A lysine in a surface loop of the target sits at the center of this site, with the binder's CDR3 gathered around it. The target is the thiamine biosynthesis protein ThiS from Leptospirillum, and the binder is a 122-residue nanobody. All structures and binding effects here are computed, and none is measured.

Target sequence: MDPEIHLSIPHPERTLTVVNHQTGTTLHLKPVKTVQALLRVLGLTPETVLVIQEDALLCDDDPLDPERPVEVRPVISGGSRP

Starting nanobody: QVQLQESGGGSVQAGGSLKLSCAASGRTSGIVEMGWFRQAPGQDREFVATILINGATYYADSVKGRFTISRDNAKNTGYLQMNSLKPEDTAVYYCAADTADSDYWGDEFDYWGQGTQVTVSS

Predicted structure:
Amino acid sequence: MDPEIHLSIPHPERTLTVVNHQTGTTLHLKPVKTVQALLRVLGLTPETVLVIQEDALLCDDDPLDPERPVEVRPVISGGSRP
Amino acid sequence: QVQLQESGGGSVQAGGSLKLSCAASGRTSGIVEMGWFRQAPGQDREFVATILINGATYYADSVKGRFTISRDNAKNTGYLQMNSLKPEDTAVYYCAADTADSDYWGDEFDYWGQGTQVTVSS
């Protein structure tokens, strides 16, 4: 009898796909839980990039869906925005 | 420090329905995933369903099409609607939660409820 507590979770993919549109590269990272965690891992500041998943722009505190690609795009500075 | 409390368990005839609730309290603002697991007597605990805070859901094959997980973030409460219940669904059902205190998704949940009994008679 194997009485081990073993949880078989169909957890999201263990690799988060990150599409970096500035460099045209695709990264495969250990899945992070939030946008803030993603940016920390990538060494990016929130003010310099847009983070998009499923056509939605995400905020720093937003969770990430680990089964879907996340897109990182540079912020295009238009200059005089408030 | 998250506390979870399940409710809504009970007895039902095969083909019937039950809706389970999981109320979270404590540091609930950090919950990024809630899930349901079940354990029949003499068996290992098995995964049933999870829901991420952004609404994505995942189900065990044995319950797909019959069970629906949902949550109300404002109330910090998760739900499991169980339809077309079968005797093999009889188990203690546990709510579980994972938080954003760590940066990475894991295979395990850190917080567990006490369980609620579901009994499906033929």

Numbering runs sequentially along each chain and follows no antibody scheme. The lysine is target Lys33. It forms a salt bridge with binder Asp98 and hydrogen bonds with binder Thr99, Ser102 and Asp103, while binder Tyr104 and Trp105 lie against the same loop. Each mutant is made from the best design so far, called the working design, which at first is the starting nanobody.

With the working design as the baseline, Y104N in CDR3 lowers predicted affinity. The tyrosine rests against target Lys30 and Val32, whereas the mutant cannot be placed on the target with confidence. A short amide probably cannot cover the nonpolar surface that the ring covers.

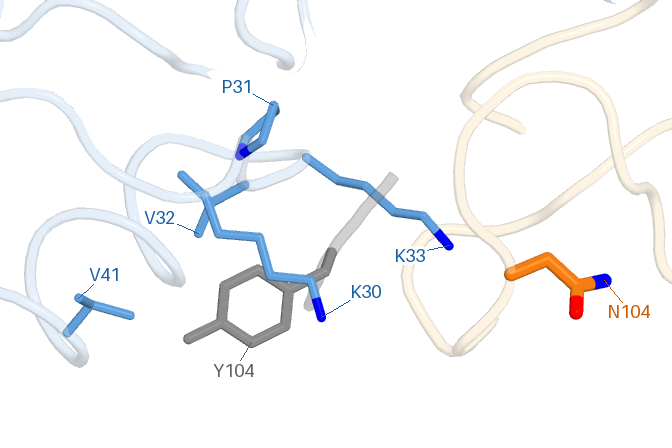
Y104N laid onto the earlier pose, with the old side chain gray, the new one orange, and target residues including Lys30 and Val32 blue. Each close-up shows one of several predicted models, with close polar atoms joined by dashes; the text goes by what most predictions agree on, which may be fewer bonds.

Y104D with E108W: predicted binding deteriorates versus the working design. CDR3 again loses its tyrosine, while tryptophan replaces a glutamate that has no consistent partner. No reliable pose emerges. The result fits a need for the ring at 104, although the two effects cannot be separated.

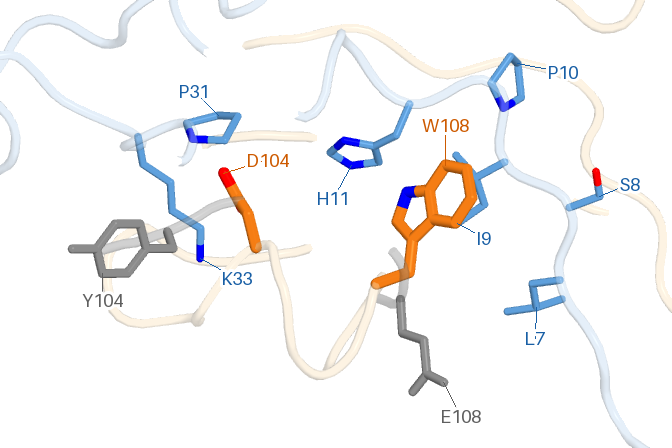
Y104D and E108W laid onto the earlier pose, near target Leu7 to His11, Pro31 and Lys33.

Checked in silico, D98W looks like a downgrade. This CDR3 mutation removes the salt bridge to target Lys33 and leaves the binding mode uncertain. From this mutant alone, either the lost charge or the added bulk could be responsible.

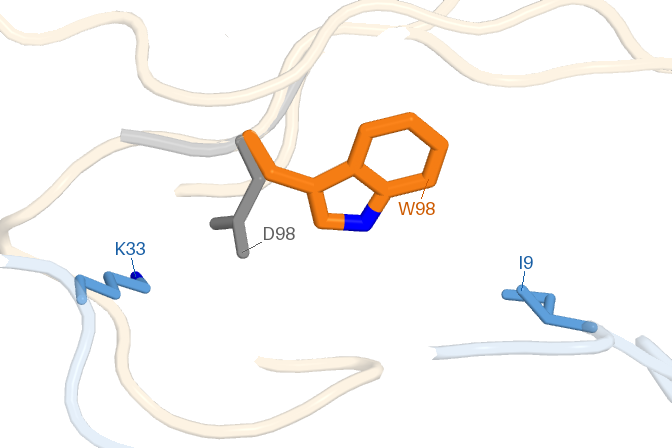
D98W laid onto the earlier pose, with target Ile9 and Lys33.

With S102K and D103N in CDR3, the target is predicted to be engaged less well. Ser102 hydrogen bonds to target Lys33, and Asp103 touches target Ala37 and pairs with Arg40. The mutant's contacts cannot be trusted, but making the loop more positive beside these basic residues plausibly causes repulsion.

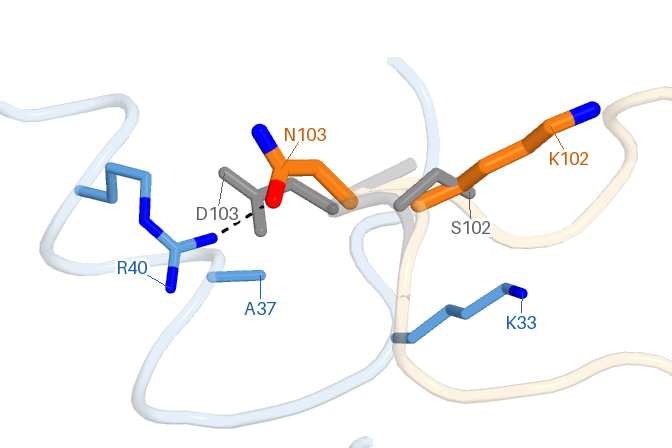
S102K and D103N, with target Lys33, Ala37 and Arg40.

With E33K in CDR1, predicted binding improves. Binder Glu33 hydrogen bonds to target His11, whereas the new lysine only grazes target Ile9. Elsewhere, binder Asn54 gains contact with target Asp65, and framework Arg45 and Trp112 lose theirs with target Leu7. These contacts do not clearly explain the gain. E33K is carried forward.

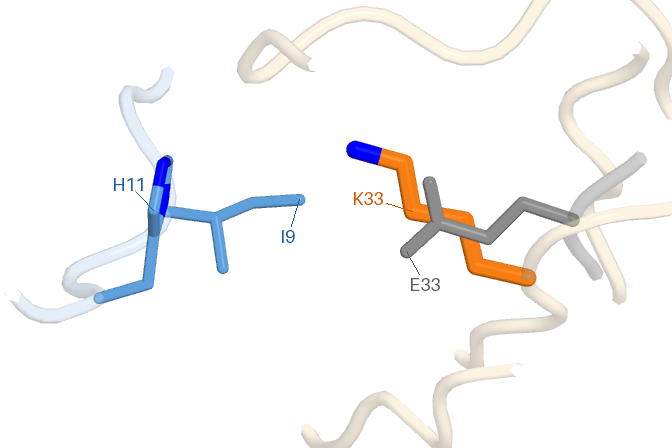
E33K, with target Ile9 and His11.

The sequence containing A100V and Y104S is predicted to bind far more loosely. In CDR3, Ala100 only brushes target Lys33 and Thr34, while Tyr104 lies against target Lys30, Val32 and Val41. The mutant has no dependable pose. Losing the ring probably hurts again, and the larger valine may add to the cost.

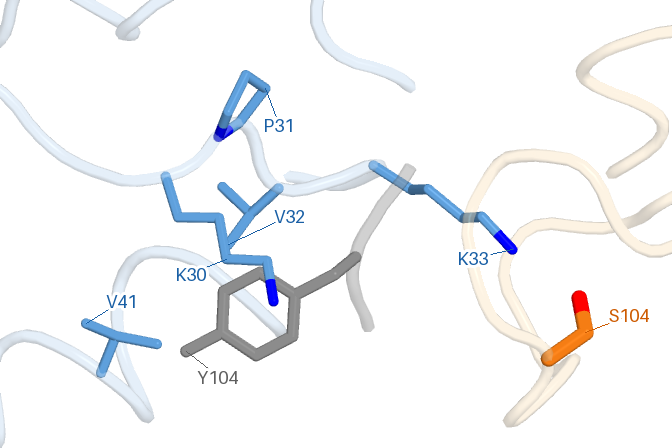
Y104S laid onto the earlier pose, with target Lys30, Val32 and Val41.

Relative to the working design, D98L with F109L sharply lowers predicted affinity. CDR3 gives up its salt bridge to target Lys33 and a ring that lightly touches target Ile9, and the complex becomes uncertain. Position 98 may be too polar a setting for leucine, but F109L could share the blame.

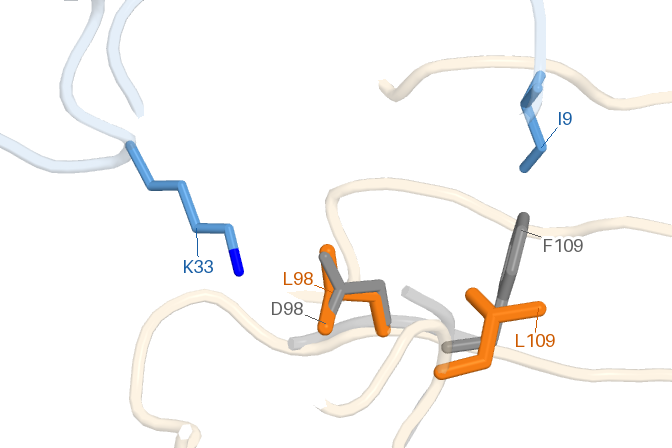
D98L and F109L laid onto the earlier pose, with target Ile9 and Lys33.

N54R with A56R: predicted binding improves over the working design. In CDR2, Asn54 hydrogen bonds to target Asp65, while Arg54 instead reaches target Gln53 and lies along Pro63 and Leu64. Ala56 has no steady partner, but Arg56 forms salt bridges with target Asp65 and Glu67.

Long, positive side chains appear to suit this acidic stretch, even though Arg56 approaches target Arg68, binder Asp44 nears target Asp2, and binder Trp105 loses its packing on target Val32. Both arginines join the working design.

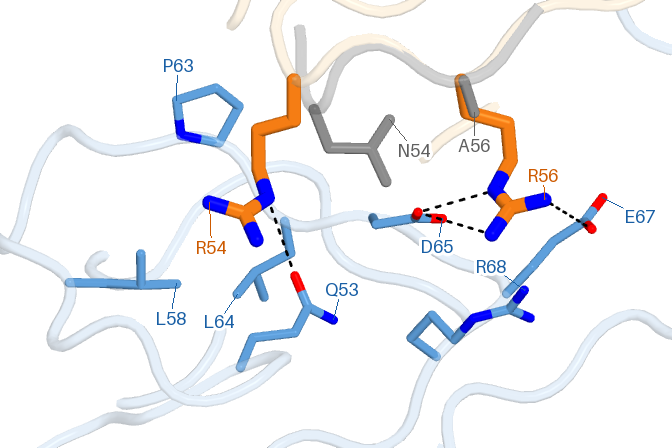
N54R and A56R, with the old binder laid onto the new pose, near target Gln53, Pro63, Asp65 and Glu67.

In silico, Y58H with W105Y looks like an upgrade. In CDR2, His58 keeps the tyrosine's hydrogen bond to target Glu67 but not its packing against that residue and Ile9. In CDR3, Tyr105 retains the backbone bond to target Pro31, restores packing on Val32, and hydrogen bonds to the backbone of Leu64 instead of Val32.

Binder Asp44 also moves away from target Asp2 in this model. The smaller ring at 105 may fit better, though neither mutation is tested alone. Both are kept.

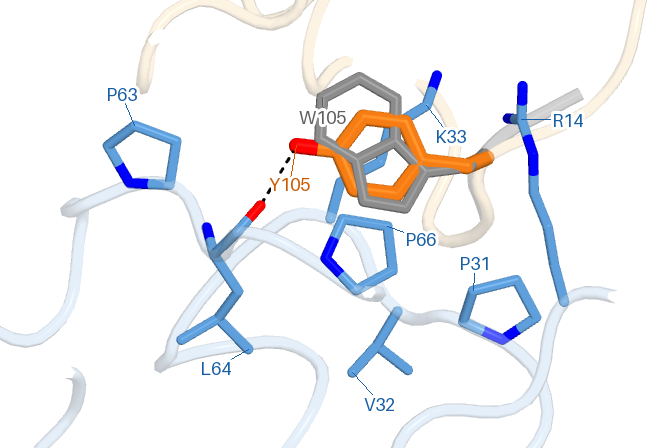
W105Y, with target Pro31, Val32, Lys33, Leu64 and Pro66.

With I53R and D103L in place, the target is predicted to be engaged about as well as before. In CDR2, arginine leans on target Pro63 as isoleucine does. Leu103 keeps the backbone bond to target Lys33 and the contact with Ala37 but loses the salt bridge to Arg40. That bridge seems dispensable, unless I53R compensates. The working design stays as it is.

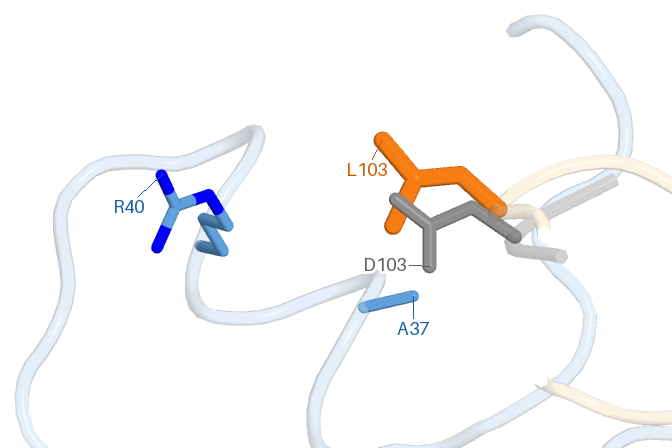
D103L, with target Ala37 and Arg40.

With R56L and G106L, predicted binding weakens greatly. Leucine cannot replace the salt bridges from Arg56 to target Asp65 and Glu67, and no convincing pose is found. Gly106 hardly meets target Ile9, but a bulky residue there might also distort CDR3.

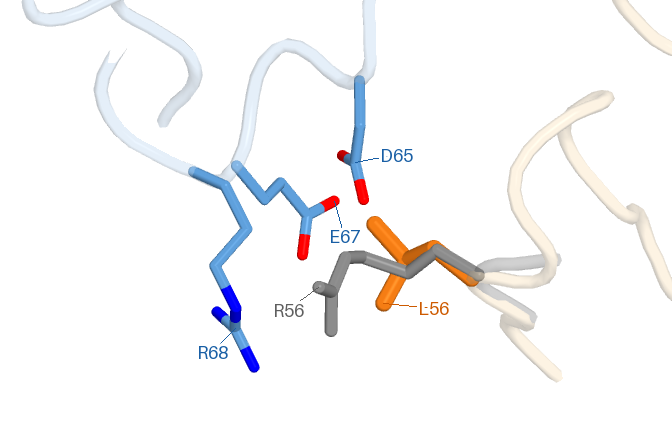
R56L laid onto the earlier pose, with target Asp65, Glu67 and Arg68.

The sequence containing Y105K and E108D is expected to bind much more loosely. Tyr105 nestles among target Pro31, Val32, Lys33 and Pro66, whereas Glu108 has no lasting contact. The mutant's placement is uncertain, but trading a ring for a positive charge beside target Lys33 is the likelier cause.

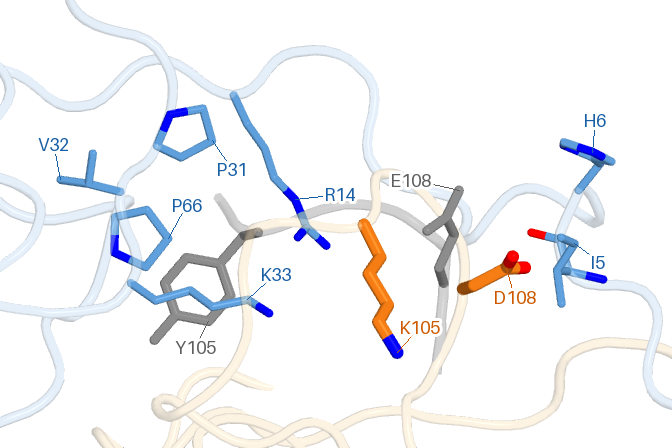
Y105K and E108D laid onto the earlier pose, with target His6, Arg14, Pro31, Lys33 and Pro66.

Against the working design, I53T with D98N keeps predicted affinity near baseline and is not adopted. Thr53 preserves the contact with target Pro63, while Asn98 loses the salt bridge and only skims target Lys33. Set beside the tryptophan and leucine mutants, this suggests that a small, polar side chain matters more at 98 than the charge does.

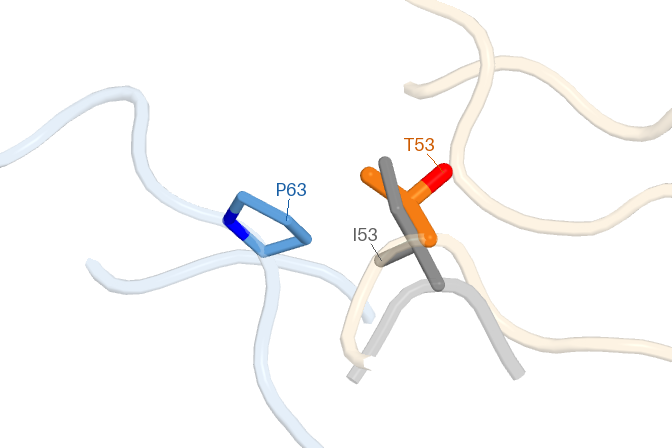
I53T, with target Pro63.

R54M with Y105I: predicted binding deteriorates steeply. In the working design, Arg54 hydrogen bonds to target Gln53, pairs with Glu54 and lies along Pro63 and Leu64, while methionine merely touches Asp65. Ile105 keeps the tyrosine's packing partners but cannot supply its hydrogen bond to target Leu64. The polar losses apparently outweigh new packing by binder Asp103, Tyr104 and Glu108 on target Arg40, Val41 and His6, respectively.

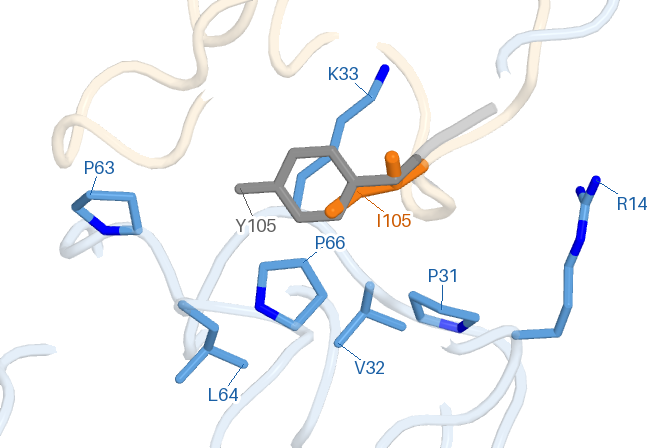
Y105I, with target Pro31, Val32, Lys33, Leu64 and Pro66.

Checked computationally, Y104E looks like a step down. Glutamate still reaches target Lys30 but loses the tyrosine's contact with Val32. Even a charge complementary to the lysine seems a poor substitute for the ring's broad surface.

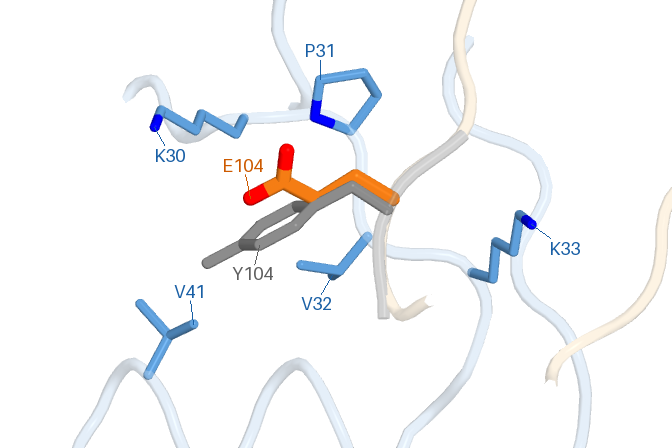
Y104E, with target Lys30, Val32 and Val41.

With R54N and Y105W restoring the starting residues, the target is predicted to be engaged far worse. Asn54 loses all of the arginine's contacts and finds no stable alternative. Trp105 gives up packing on target Val32 but hydrogen bonds to the backbones of Pro31, Val32 and Leu64. The larger loss therefore appears to be at 54, though the pair leaves this unproven.

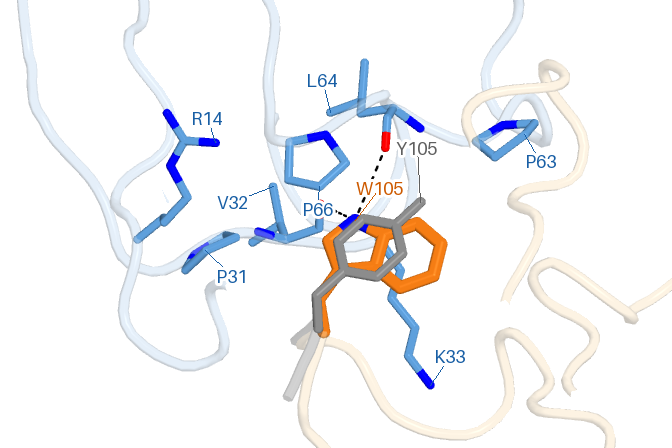
Y105W, with target Pro31, Val32, Leu64 and Pro66.

With R54L and T99N, predicted binding weakens severely. Leu54 lies against target Pro63, Leu64 and Asp65 but cannot bond to Gln53 or Glu54. In CDR3, Asn99 keeps the threonine's backbone hydrogen bond to target Lys33. As with methionine, packing alone seems insufficient at 54.

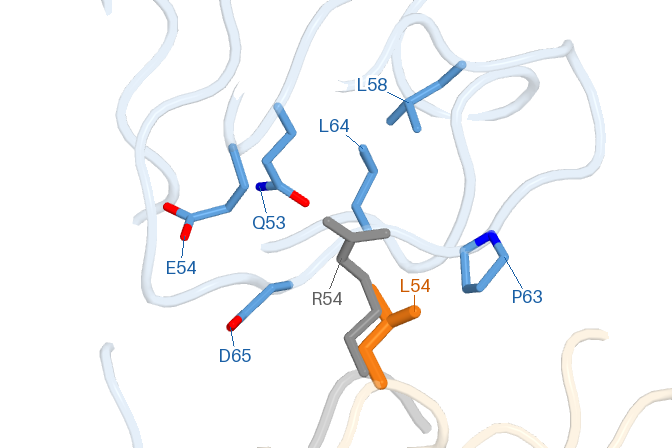
R54L, with target Gln53, Glu54, Pro63, Leu64 and Asp65.

The best design overall carries E33K, N54R, A56R, Y58H and W105Y. It is predicted to bind far better than the starting nanobody, and its interface is modelled with moderate confidence.

Final sequence: QVQLQESGGGSVQAGGSLKLSCAASGRTSGIVKMGWFRQAPGQDREFVATILIRGRTHYADSVKGRFTISRDNAKNTGYLQMNSLKPEDTAVYYCAADTADSDYYGDEFDYWGQGTQVTVSS

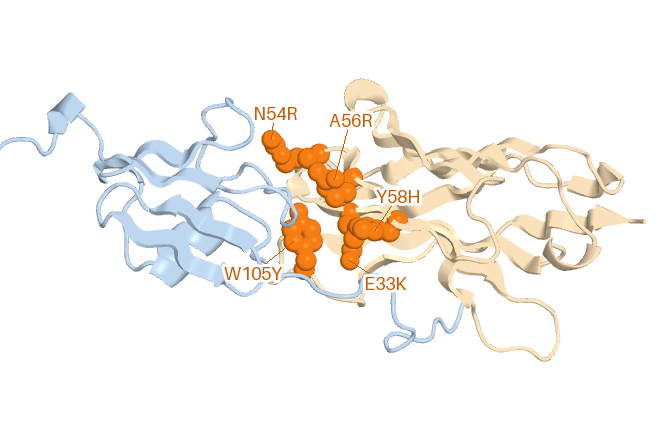
The whole final complex, with the target pale blue, the binder pale orange, and side chains that differ from the start as orange spheres.

The predictions favor a binder that holds the loop around target Lys33 with aromatic rings and backbone hydrogen bonds. In CDR3, Tyr104 covers target Lys30 and Val32, and Tyr105 packs against target Pro31 and Pro66 while bonding to Leu64. Binder position 98 appears best kept small and polar.

They also favor long, positive side chains in CDR2, with Arg54 reaching target Gln53 and Glu54, and Arg56 reaching target Asp65 and Glu67, a partner it shares with binder His58. The evidence for these positions, as for 105, comes only from paired mutations, whereas lysine at binder position 33 helps on its own. Binder positions 53 and 103 seem more forgiving.

The changes to avoid, by these predictions, are small or acidic replacements for Tyr104, nonaromatic residues at 105, bulky nonpolar residues at 98, added positive charge at 102 and 103 together, and removal of either CDR2 arginine.